Researcher: The target is UPF0102 protein E6I52_03810 from a Chloroflexota bacterium: MTGHNISLGHFGELVAETHLVRSGATVLARNYRFQPGEIDLIVEHDDDLVAVEVKTRTELDLETPEEAVTRWKLRRMALGLQTFAAENDMLERHWRLDVVAVDIDLDGNVRRCEHIRDAYDG

The starting antibody Fv, numbered sequentially along each chain, is: VH: EVQLVESGGGLIQPGGSLRLSCAASGLDISWYLMHWVRQAPGKGLEWVSVLFMLGLTYYADSVKGRFTISRNNSKNTLYLQMNSLRAEDTAIYYCARFRRKALDSWGQGTLVTVSS VL: DIQMTQSPSSVSASVGDRVTITCRASQGIRKFLAWYQQKPGKAPQLLIYAASNLHSGVPPRFSGSGSGTDFTLTITSLQPEDFASYYCQQHLKPTRLTFGGGTKVEIK

Backbone model:
């Protein structure tokens, strides 16, 4: 069901963004599209250029959100982040890929918002 | 297993040209920042060049305008075209992969000697 | 360019000794520093990334510390295989790297 998952995913992205901004990040882009993919959030944090994958699950899911992020997807995100950096004259910045895992209970309350820094190892 | 194997070194006169190759296996070089690093005999390591995933290139000032880094993705091979060679370019040339904030994989190097 | 000043240029030591190598950057580089080991006739091998993180398979007798401009590599109990040259390297900008001049660790 695409509409429900998009709505849940968009709420998770808002939760993740709020967490990141509270930690001192500045949002540079949301839902950045590049060929062949998309990055949920691009932020600047401590002069680093950071691509963020947001994964959202309810407490009934059998799989944790961070387990759904594959190496293949992270490698595509790295390409996308370099594309963004080239377009914005930011190639001299350090870059990294982070994952924010958001668990939401059946009442819509956020049970966990975990920031997994530097998730891409190559 | 990641392997990087350089070739194409040799003896050349000043002003000459050589093309070095770095054949890769166990990784897809198009997914990493790839570097050349050189080491003159008895000397330390000197960075030469980087090739970005998108094909953008950057060079040390000492080689800019004379050296060109490139790749052939279908052959999984990195290249260094070296033109207008000088005696100070004499070195062992290494290719290396940049991953997780370091050069984590290196080839064994190929020797370039530039002398009259 | 960011210059990396490495000291000492050489050190004579015995098996079991503690060896300390320093690296100073000409400007702040945060923790964007790596250490490499190079044995004679061999390519460099990564020891430490991001100033203090051991690369996979590196023995725990190696440690790195520092941030900003001053960095240290320590070998706490020198082994026969540790007689080699050591290089620091900064990557504050991914478009340009620089290495320290190297430190040769020799058997006394």
């Amino acid at each position: 069901m695409t509409g429900h998952n998009i709505s849940l995913g968009h709420f998770g992205e808002l939760v993740a963004e709020t967490h990141l901004v509270r930690s001192g990040a500045t949002v540079l882009a949301r839902n950045y599209r590049f060929q062949p993919g998309e990055i949920d959030l691009i932020v600047e944090h401590d002069d680093d250029l950071v691509a963020v994958e947001v994964k959202t699950r309810t407490e009934l899911d059998l799989e944790t959100p961070e387990e759904a992020v594959t190496r293949w997807k992270l490698r595509r995100m790295a390409l996308g982040l370099q594309t963004f950096a080239a377009e914005n004259d930011m190639l001299e910045r350090h870059w990294r890929l982070d994952v924010v895992a958001v668990d939401i209970d059946l009442d819509g309350n956020v049970r966990r918002c975990e920031h997994i820094r530097d998730a891409y190892d190559g | 297993e990641v392997q990087l194997v350089e070739s194409g070194g040799g003896l050349i006169q000043p002003g000459g040209s050589l093309r070095l190759s770095c054949a890769a296996s166990g990784l897809d070089i198009s997914w990493y920042l790839m570097h050349w690093v050189r080491q003159a005999p008895g000397k330390g390591l000197e960075w030469v060049s980087v090739l970005f995933m998108l094909g953008l290139t950057y060079y040390a000032d000492s080689v800019k305008g004379r050296f060109t880094i490139s790749r052939n993705n279908s052959k999984n091979t990195l290249y260094l075209q070296m033109n207008s060679l000088r005696a100070e370019d004499t070195a062992i040339y290494y290719c290396a992969r940049f991953r997780r904030k370091a050069l984590d994989s290196w080839g064994q190097g190929t020797l370039v000697t530039v002398s009259s | 360019d960011i210059q990396m000043t490495q000291s000492p240029s050489s050190v004579s030591a015995s098996v079991g000794d503690r060896v300390t190598i320093t690296c100073r950057a000409s400007q702040g580089i945060r923790k964007f520093l790596a250490w490499y080991q190079q044995k004679p006739g061999k390519a460099p091998q990564l020891l430490i990334y991001a100033a203090s993180n051991l690369h996979s398979g590196v023995p725990p007798r190696f440690s790195g510390s520092g941030s900003g401009t001053d960095f240290t590599l320590t070998i706490t109990s020198l082994q026969p295989e540790d007689f080699a040259s050591y290089y620091c390297q900064q990557h504050l900008k991914p478009t340009r790297l620089t290495f320290g001049g190297g430190t040769k660790v020799e058997i006394k």

Modeller: Every structure and binding effect here is computed, not measured.

Researcher: What happens to binding with heavy-chain Phe52Arg and light-chain His91Phe?

Modeller: It likely drops sharply. Originally, Phe52 in CDR-H2 rests against target Gln82 and Leu91, while His91 in CDR-L3 touches target His94 and hydrogen-bonds to it through its backbone. The candidate has no reliable pose. Charge may suit Leu91 poorly, but neither swap is isolated.

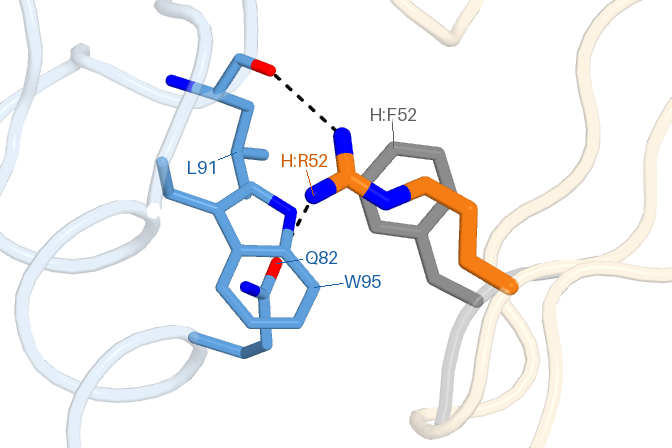
Heavy-chain Phe52Arg with target Gln82, Leu91 and Trp95; old side chains are gray, new ones orange and target residues blue. The close-ups each come from a single predicted structure, whose polar contacts are dashed; the description keeps to bonds found in a majority of the models.

Researcher: Light-chain Pro94Trp would impair recognition of the target. True?

Modeller: True, and severely, the prediction says. This CDR-L3 proline lies against the target loop at Glu92 and Arg93. With tryptophan no convincing complex emerges, perhaps because its rigid double ring is too bulky.

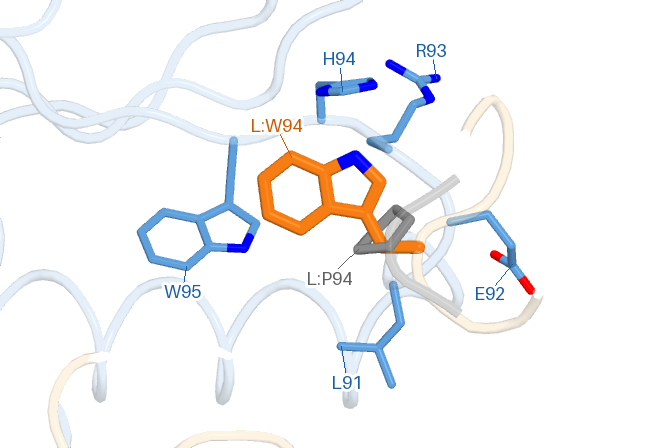
Light-chain Pro94Trp beside target residues Leu91 to Trp95.

Researcher: Where does a candidate with heavy-chain Leu33Val and Tyr58Phe plus light-chain Phe32Asp stand?

Modeller: Far behind the start, as modelled. Leu33 and Tyr58 only graze target Gln82 and Leu91 respectively, whereas Phe32 in CDR-L1 leans on target His94. The new pose is uncertain. Aspartate removes that ring and may repel target Asp48, though any of the swaps could contribute.

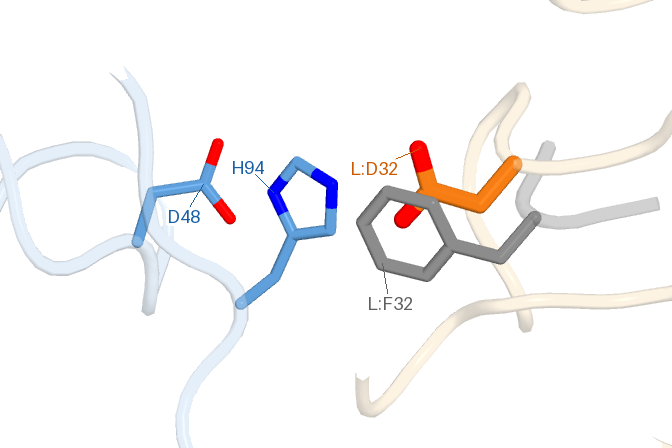
Light-chain Phe32Asp with target Asp48 and His94.

Researcher: Does heavy-chain Leu54Arg push affinity up or down?

Modeller: Up, by prediction, so it is kept. This CDR-H2 leucine lies along the target helix at Leu79, Gln82 and Thr83. Arginine still touches Leu79 and hydrogen-bonds to Thr83 and the target's Gln35 backbone, so its reach and polar tip may help. Heavy-chain Trp31 also meets Leu79.

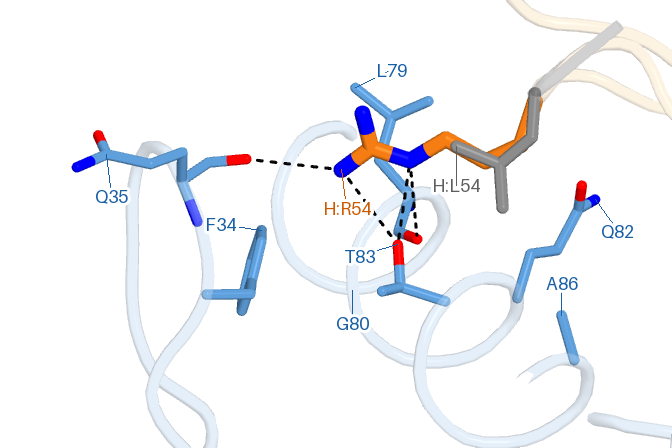
Heavy-chain Leu54Arg with target Gln35, Leu79, Gln82 and Thr83.

Researcher: Does light-chain Pro94Leu weaken or strengthen binding?

Modeller: It is predicted to strengthen it, and joins Arg54 in the best design so far. Leucine keeps proline's contacts with target Glu92 and Arg93, adds His94, and forms a backbone-to-backbone hydrogen bond with Glu92. Unlike proline, it has an amide hydrogen to donate, and it is smaller than tryptophan. That may outweigh the salt bridges lost by heavy-chain Lys101 and light-chain Lys93.

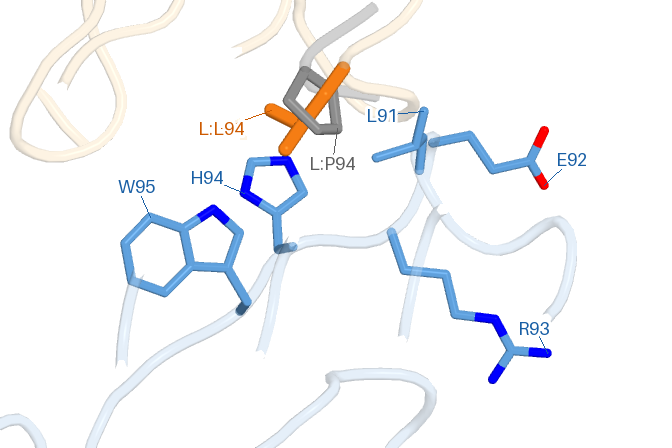
Light-chain Pro94Leu with target Glu92, Arg93 and His94.

Researcher: What happens with heavy-chain Tyr32Arg, Met53Phe and Arg99Ala?

Modeller: Binding likely falls a long way. Phe53 keeps methionine's helix contacts and adds target Trp95. Arg32 in CDR-H1 still touches target Gly122 and gains hydrogen bonds, but sits near the like-charged target Arg71 and Arg75. Ala99 in CDR-H3 gives up a salt bridge and hydrogen bond to target Asp121. Either charge change could be costly.

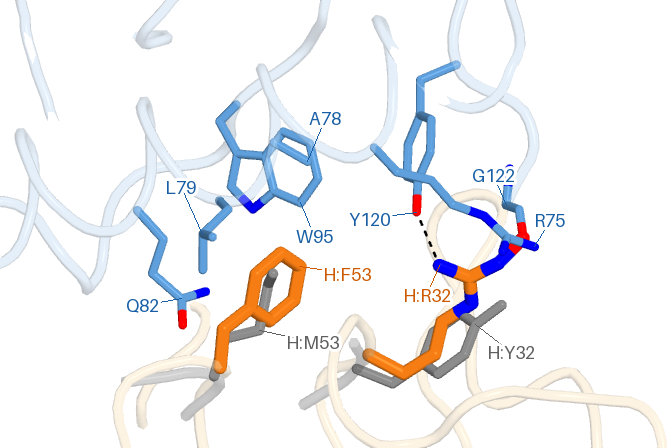
Heavy-chain Met53Phe and Tyr32Arg with target Arg75, Gln82, Trp95 and Gly122.

Researcher: Light-chain Arg30Lys would impair recognition. True?

Modeller: True, according to the model. This CDR-L1 arginine pairs with target Asp48 and hydrogen-bonds to the Asp46 backbone. Lysine pairs with Asp47 instead. Losing arginine's broad hydrogen-bonding head may matter, at least in this setting.

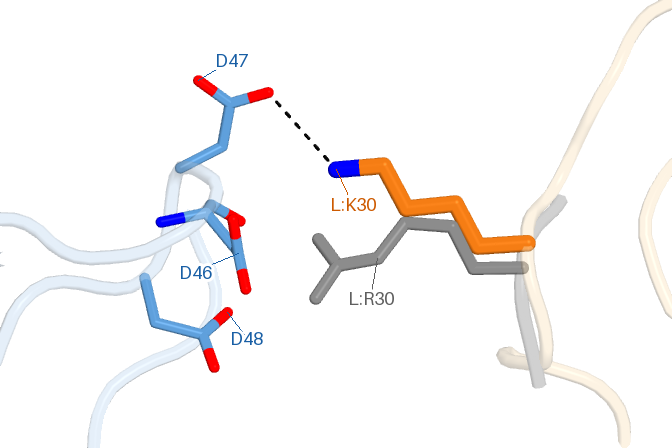
Light-chain Arg30Lys with target Asp46, Asp47 and Asp48.

Researcher: How does heavy-chain Lys101Arg with light-chain Leu92Phe and Lys93Pro compare with the best design so far?

Modeller: It is predicted to trail badly. Lys101 and Leu92 only brush the target; Arg101 gains a salt bridge to target Asp118, and Phe92 a backbone hydrogen bond to target His94. Pro93 largely loses lysine's contact with target Glu92. Proline might strain CDR-L3, but the contacts hardly explain so large a fall.

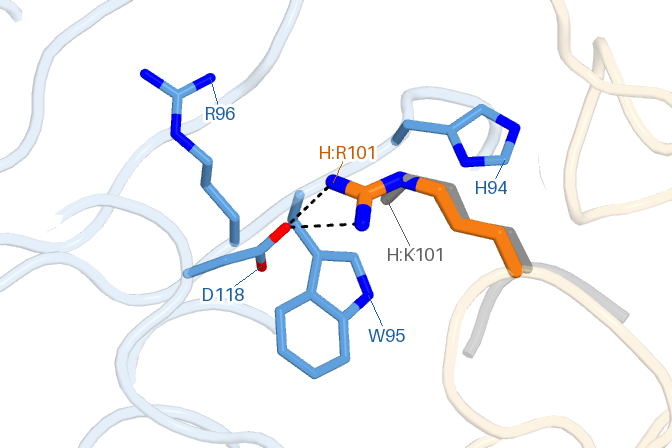
Heavy-chain Lys101Arg with target His94 and Asp118.

Researcher: Do heavy-chain Arg54Leu and Leu56Thr move affinity up or down?

Modeller: Up, in the prediction, and both carry forward. Arg54 by now rests only on target Thr83, whereas the restored leucine covers Leu79, Gln82 and Thr83. The smaller Thr56, also in CDR-H2, keeps target Leu91 and releases Ala86. Light-chain Lys93 regains its salt bridge with target Glu92. Since arginine wins earlier, the preference at 54 may depend on its surroundings.

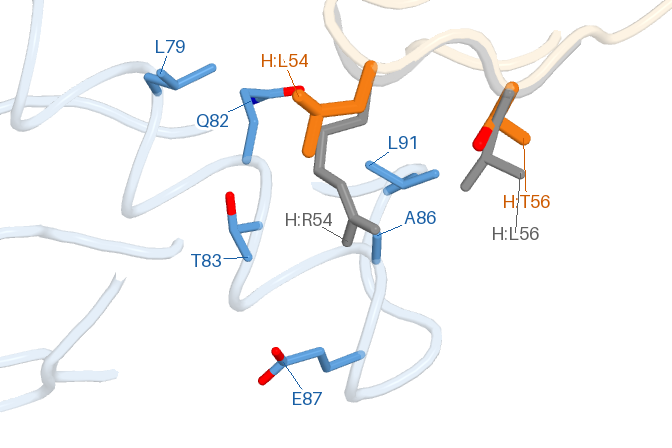
Heavy-chain Arg54Leu and Leu56Thr with target Leu79, Gln82, Thr83 and Leu91.

Researcher: Does heavy-chain Phe98Gln with light-chain Arg30Lys and His91Asn weaken or strengthen binding?

Modeller: It is expected to weaken it. Lys30 again shifts to target Asp47. Asn91 retains the backbone hydrogen bond to target His94 but loses histidine's packing. Neither residue at 98, in CDR-H3, steadily touches the target, so any effect there is probably indirect.

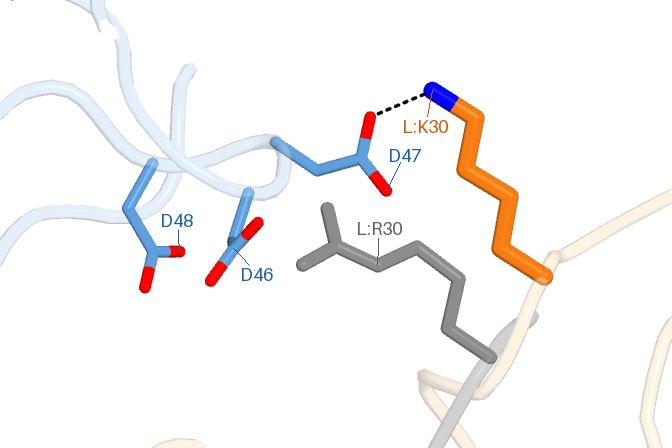
Light-chain Arg30Lys beside target Asp46, Asp47 and Asp48.

Researcher: What happens with heavy-chain Phe52Tyr and light-chain Lys93Val and Leu94Lys?

Modeller: Binding likely drops steeply, and no dependable pose remains. Beforehand, Phe52 touches target Leu91, Lys93 pairs with target Glu92, and Leu94 lies along that same loop. Valine cannot form the salt bridge, and Lys94 might repel target Arg93, but the causes cannot be separated.

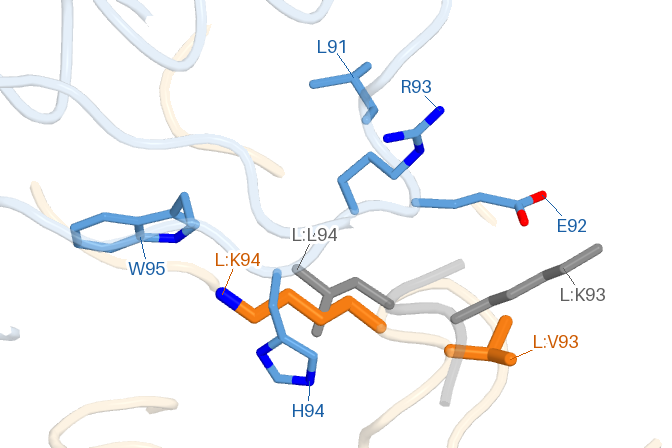
Light-chain Leu94Lys and Lys93Val with target Glu92, Arg93 and His94.

Researcher: Heavy-chain Ser30Arg with light-chain Arg30Lys and His91Asn would impair recognition. True?

Modeller: Not true; predicted recognition improves, and all three are kept. Lys30 moves to target Asp47, and Asn91 trades packing for an additional hydrogen bond to target His94. Heavy-chain position 30, in CDR-H1, has no stable contact before or after, yet neighbouring Trp31 gains target Leu79, Tyr120 and Gly122, while CDR-H3 loosens its hold on target Asp121. The same light-chain pair loses alongside Phe98Gln, so the accompanying heavy-chain swap seems to matter, perhaps by shifting the pose.

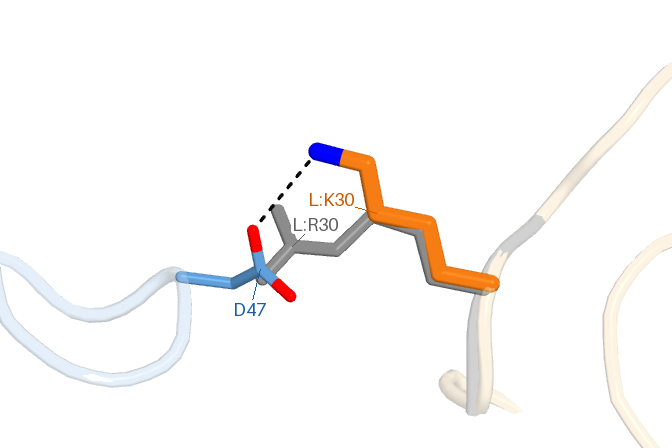
Light-chain Arg30Lys with target Asp47, the old binder laid onto the new pose.

Researcher: Where does heavy-chain Tyr32Leu stand against the best design so far?

Modeller: About level in the model, so tyrosine stays. Leucine keeps the contact with target Gly122 but loses the hydrogen bonds to Asp121. Heavy-chain Arg99 and Arg100 gain contacts with that aspartate, possibly compensating.

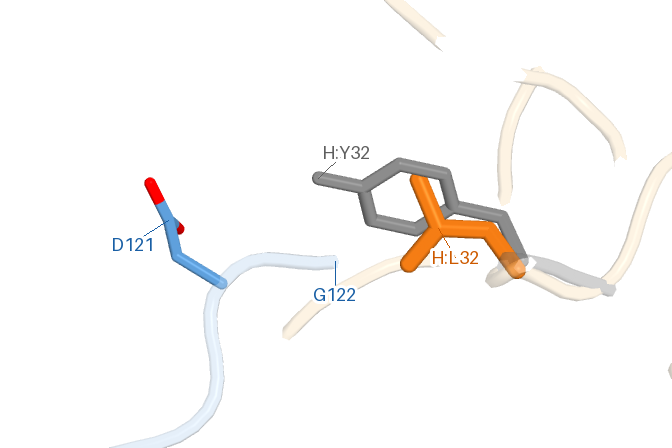
Heavy-chain Tyr32Leu with target Asp121 and Gly122.

Researcher: Does heavy-chain Ile29Val push affinity up or down?

Modeller: Neither direction, the prediction suggests, and it is not adopted. Both residues at this CDR-H1 position lack lasting target contact, so trimming one carbon plausibly changes little.

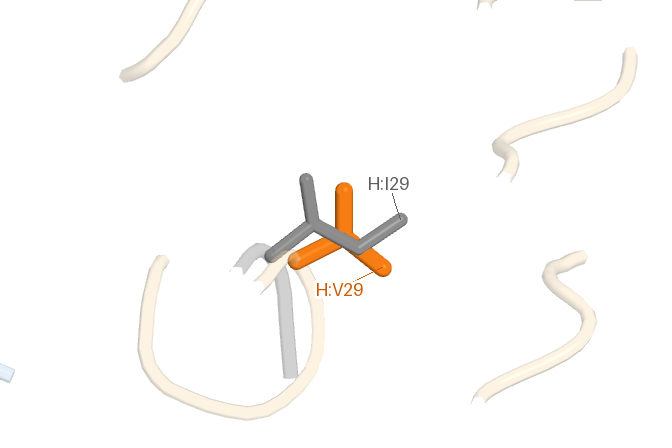
Heavy-chain Ile29Val, with no target residue close enough to draw.

Researcher: Does heavy-chain Leu54Pro weaken or strengthen binding?

Modeller: Neither; computed binding holds about steady, and leucine stays. Proline keeps target Gln82 and exchanges Thr83 for Leu79. Heavy-chain Met53 gains helix contacts while Trp31 and Tyr32 lose some at the target's C-terminus, which may balance out.

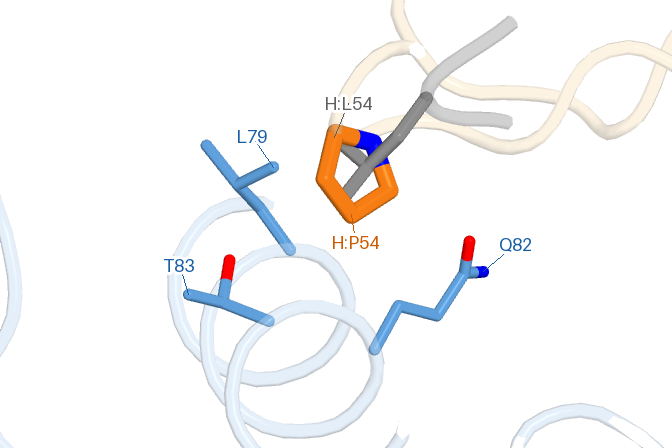
Heavy-chain Leu54Pro with target Leu79, Gln82 and Thr83.

Researcher: What happens with heavy-chain Arg100Ile and light-chain Phe32Tyr and Leu94Tyr?

Modeller: Binding likely goes down. Ile100 in CDR-H3 forfeits a salt bridge and hydrogen bond to target Asp118. Tyr32 exchanges contact with target Asp47 for a hydrogen bond to Asp48. Tyr94 keeps the backbone bond to target Glu92, hydrogen-bonds to His94 and reaches Trp95, but leaves Arg93. The lost charge pair may outweigh these gains, though no swap is isolated.

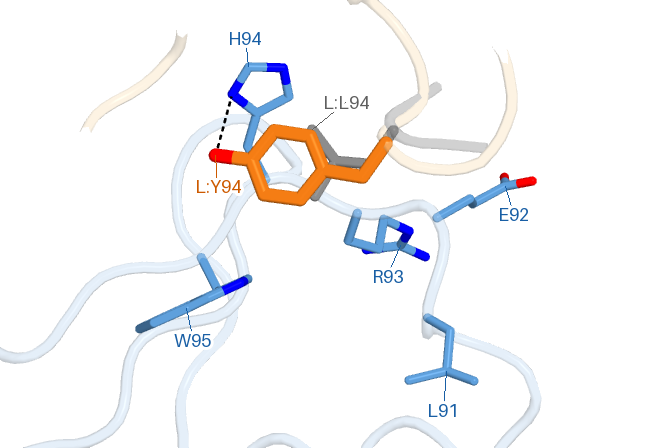
Light-chain Leu94Tyr with target Glu92, Arg93, His94 and Trp95.

Researcher: Which design is best overall?

Modeller: The one with heavy-chain Ser30Arg and Leu56Thr and light-chain Arg30Lys, His91Asn and Pro94Leu. It has a confidently modelled interface and is predicted to bind far better than the start.

Its sequence is: VH: EVQLVESGGGLIQPGGSLRLSCAASGLDIRWYLMHWVRQAPGKGLEWVSVLFMLGTTYYADSVKGRFTISRNNSKNTLYLQMNSLRAEDTAIYYCARFRRKALDSWGQGTLVTVSS VL: DIQMTQSPSSVSASVGDRVTITCRASQGIKKFLAWYQQKPGKAPQLLIYAASNLHSGVPPRFSGSGSGTDFTLTITSLQPEDFASYYCQQNLKLTRLTFGGGTKVEIK

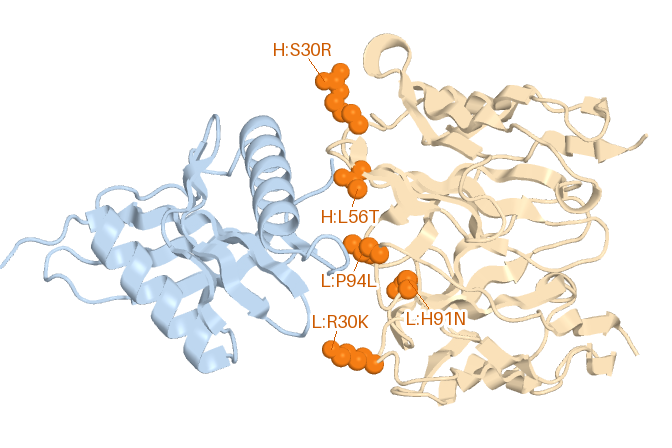
The final complex, with target pale blue, binder pale orange and side chains differing from the start as orange spheres.

Researcher: What does this target want from a binder?

Modeller: The predictions favor largely nonpolar side chains against the target's Arg75 to Thr83 helix and Leu91: heavy-chain Trp31, Phe52, Met53 and Leu54, with Thr56 alongside. Position 54 also accepts arginine or proline, depending on context.

They favor positive charges facing the target's acids: heavy-chain Arg99 at Asp121, Arg100 at Asp118 and Lys101 at Asp48, with light-chain Lys30 at Asp47 and Lys93 at Glu92. Around target Glu92 to His94, they favor light-chain Phe32 for packing, Asn91 for hydrogen bonds and, most clearly, Leu94, which offers moderate bulk and a free backbone amide.

They disfavor tryptophan at light-chain 94, and light-chain Arg30Lys on its own. On the weaker evidence of combined swaps, they also disfavor removing the CDR-H3 arginines or light-chain Lys93, and placing charge at heavy-chain 32 or 52 or light-chain 32 or 94.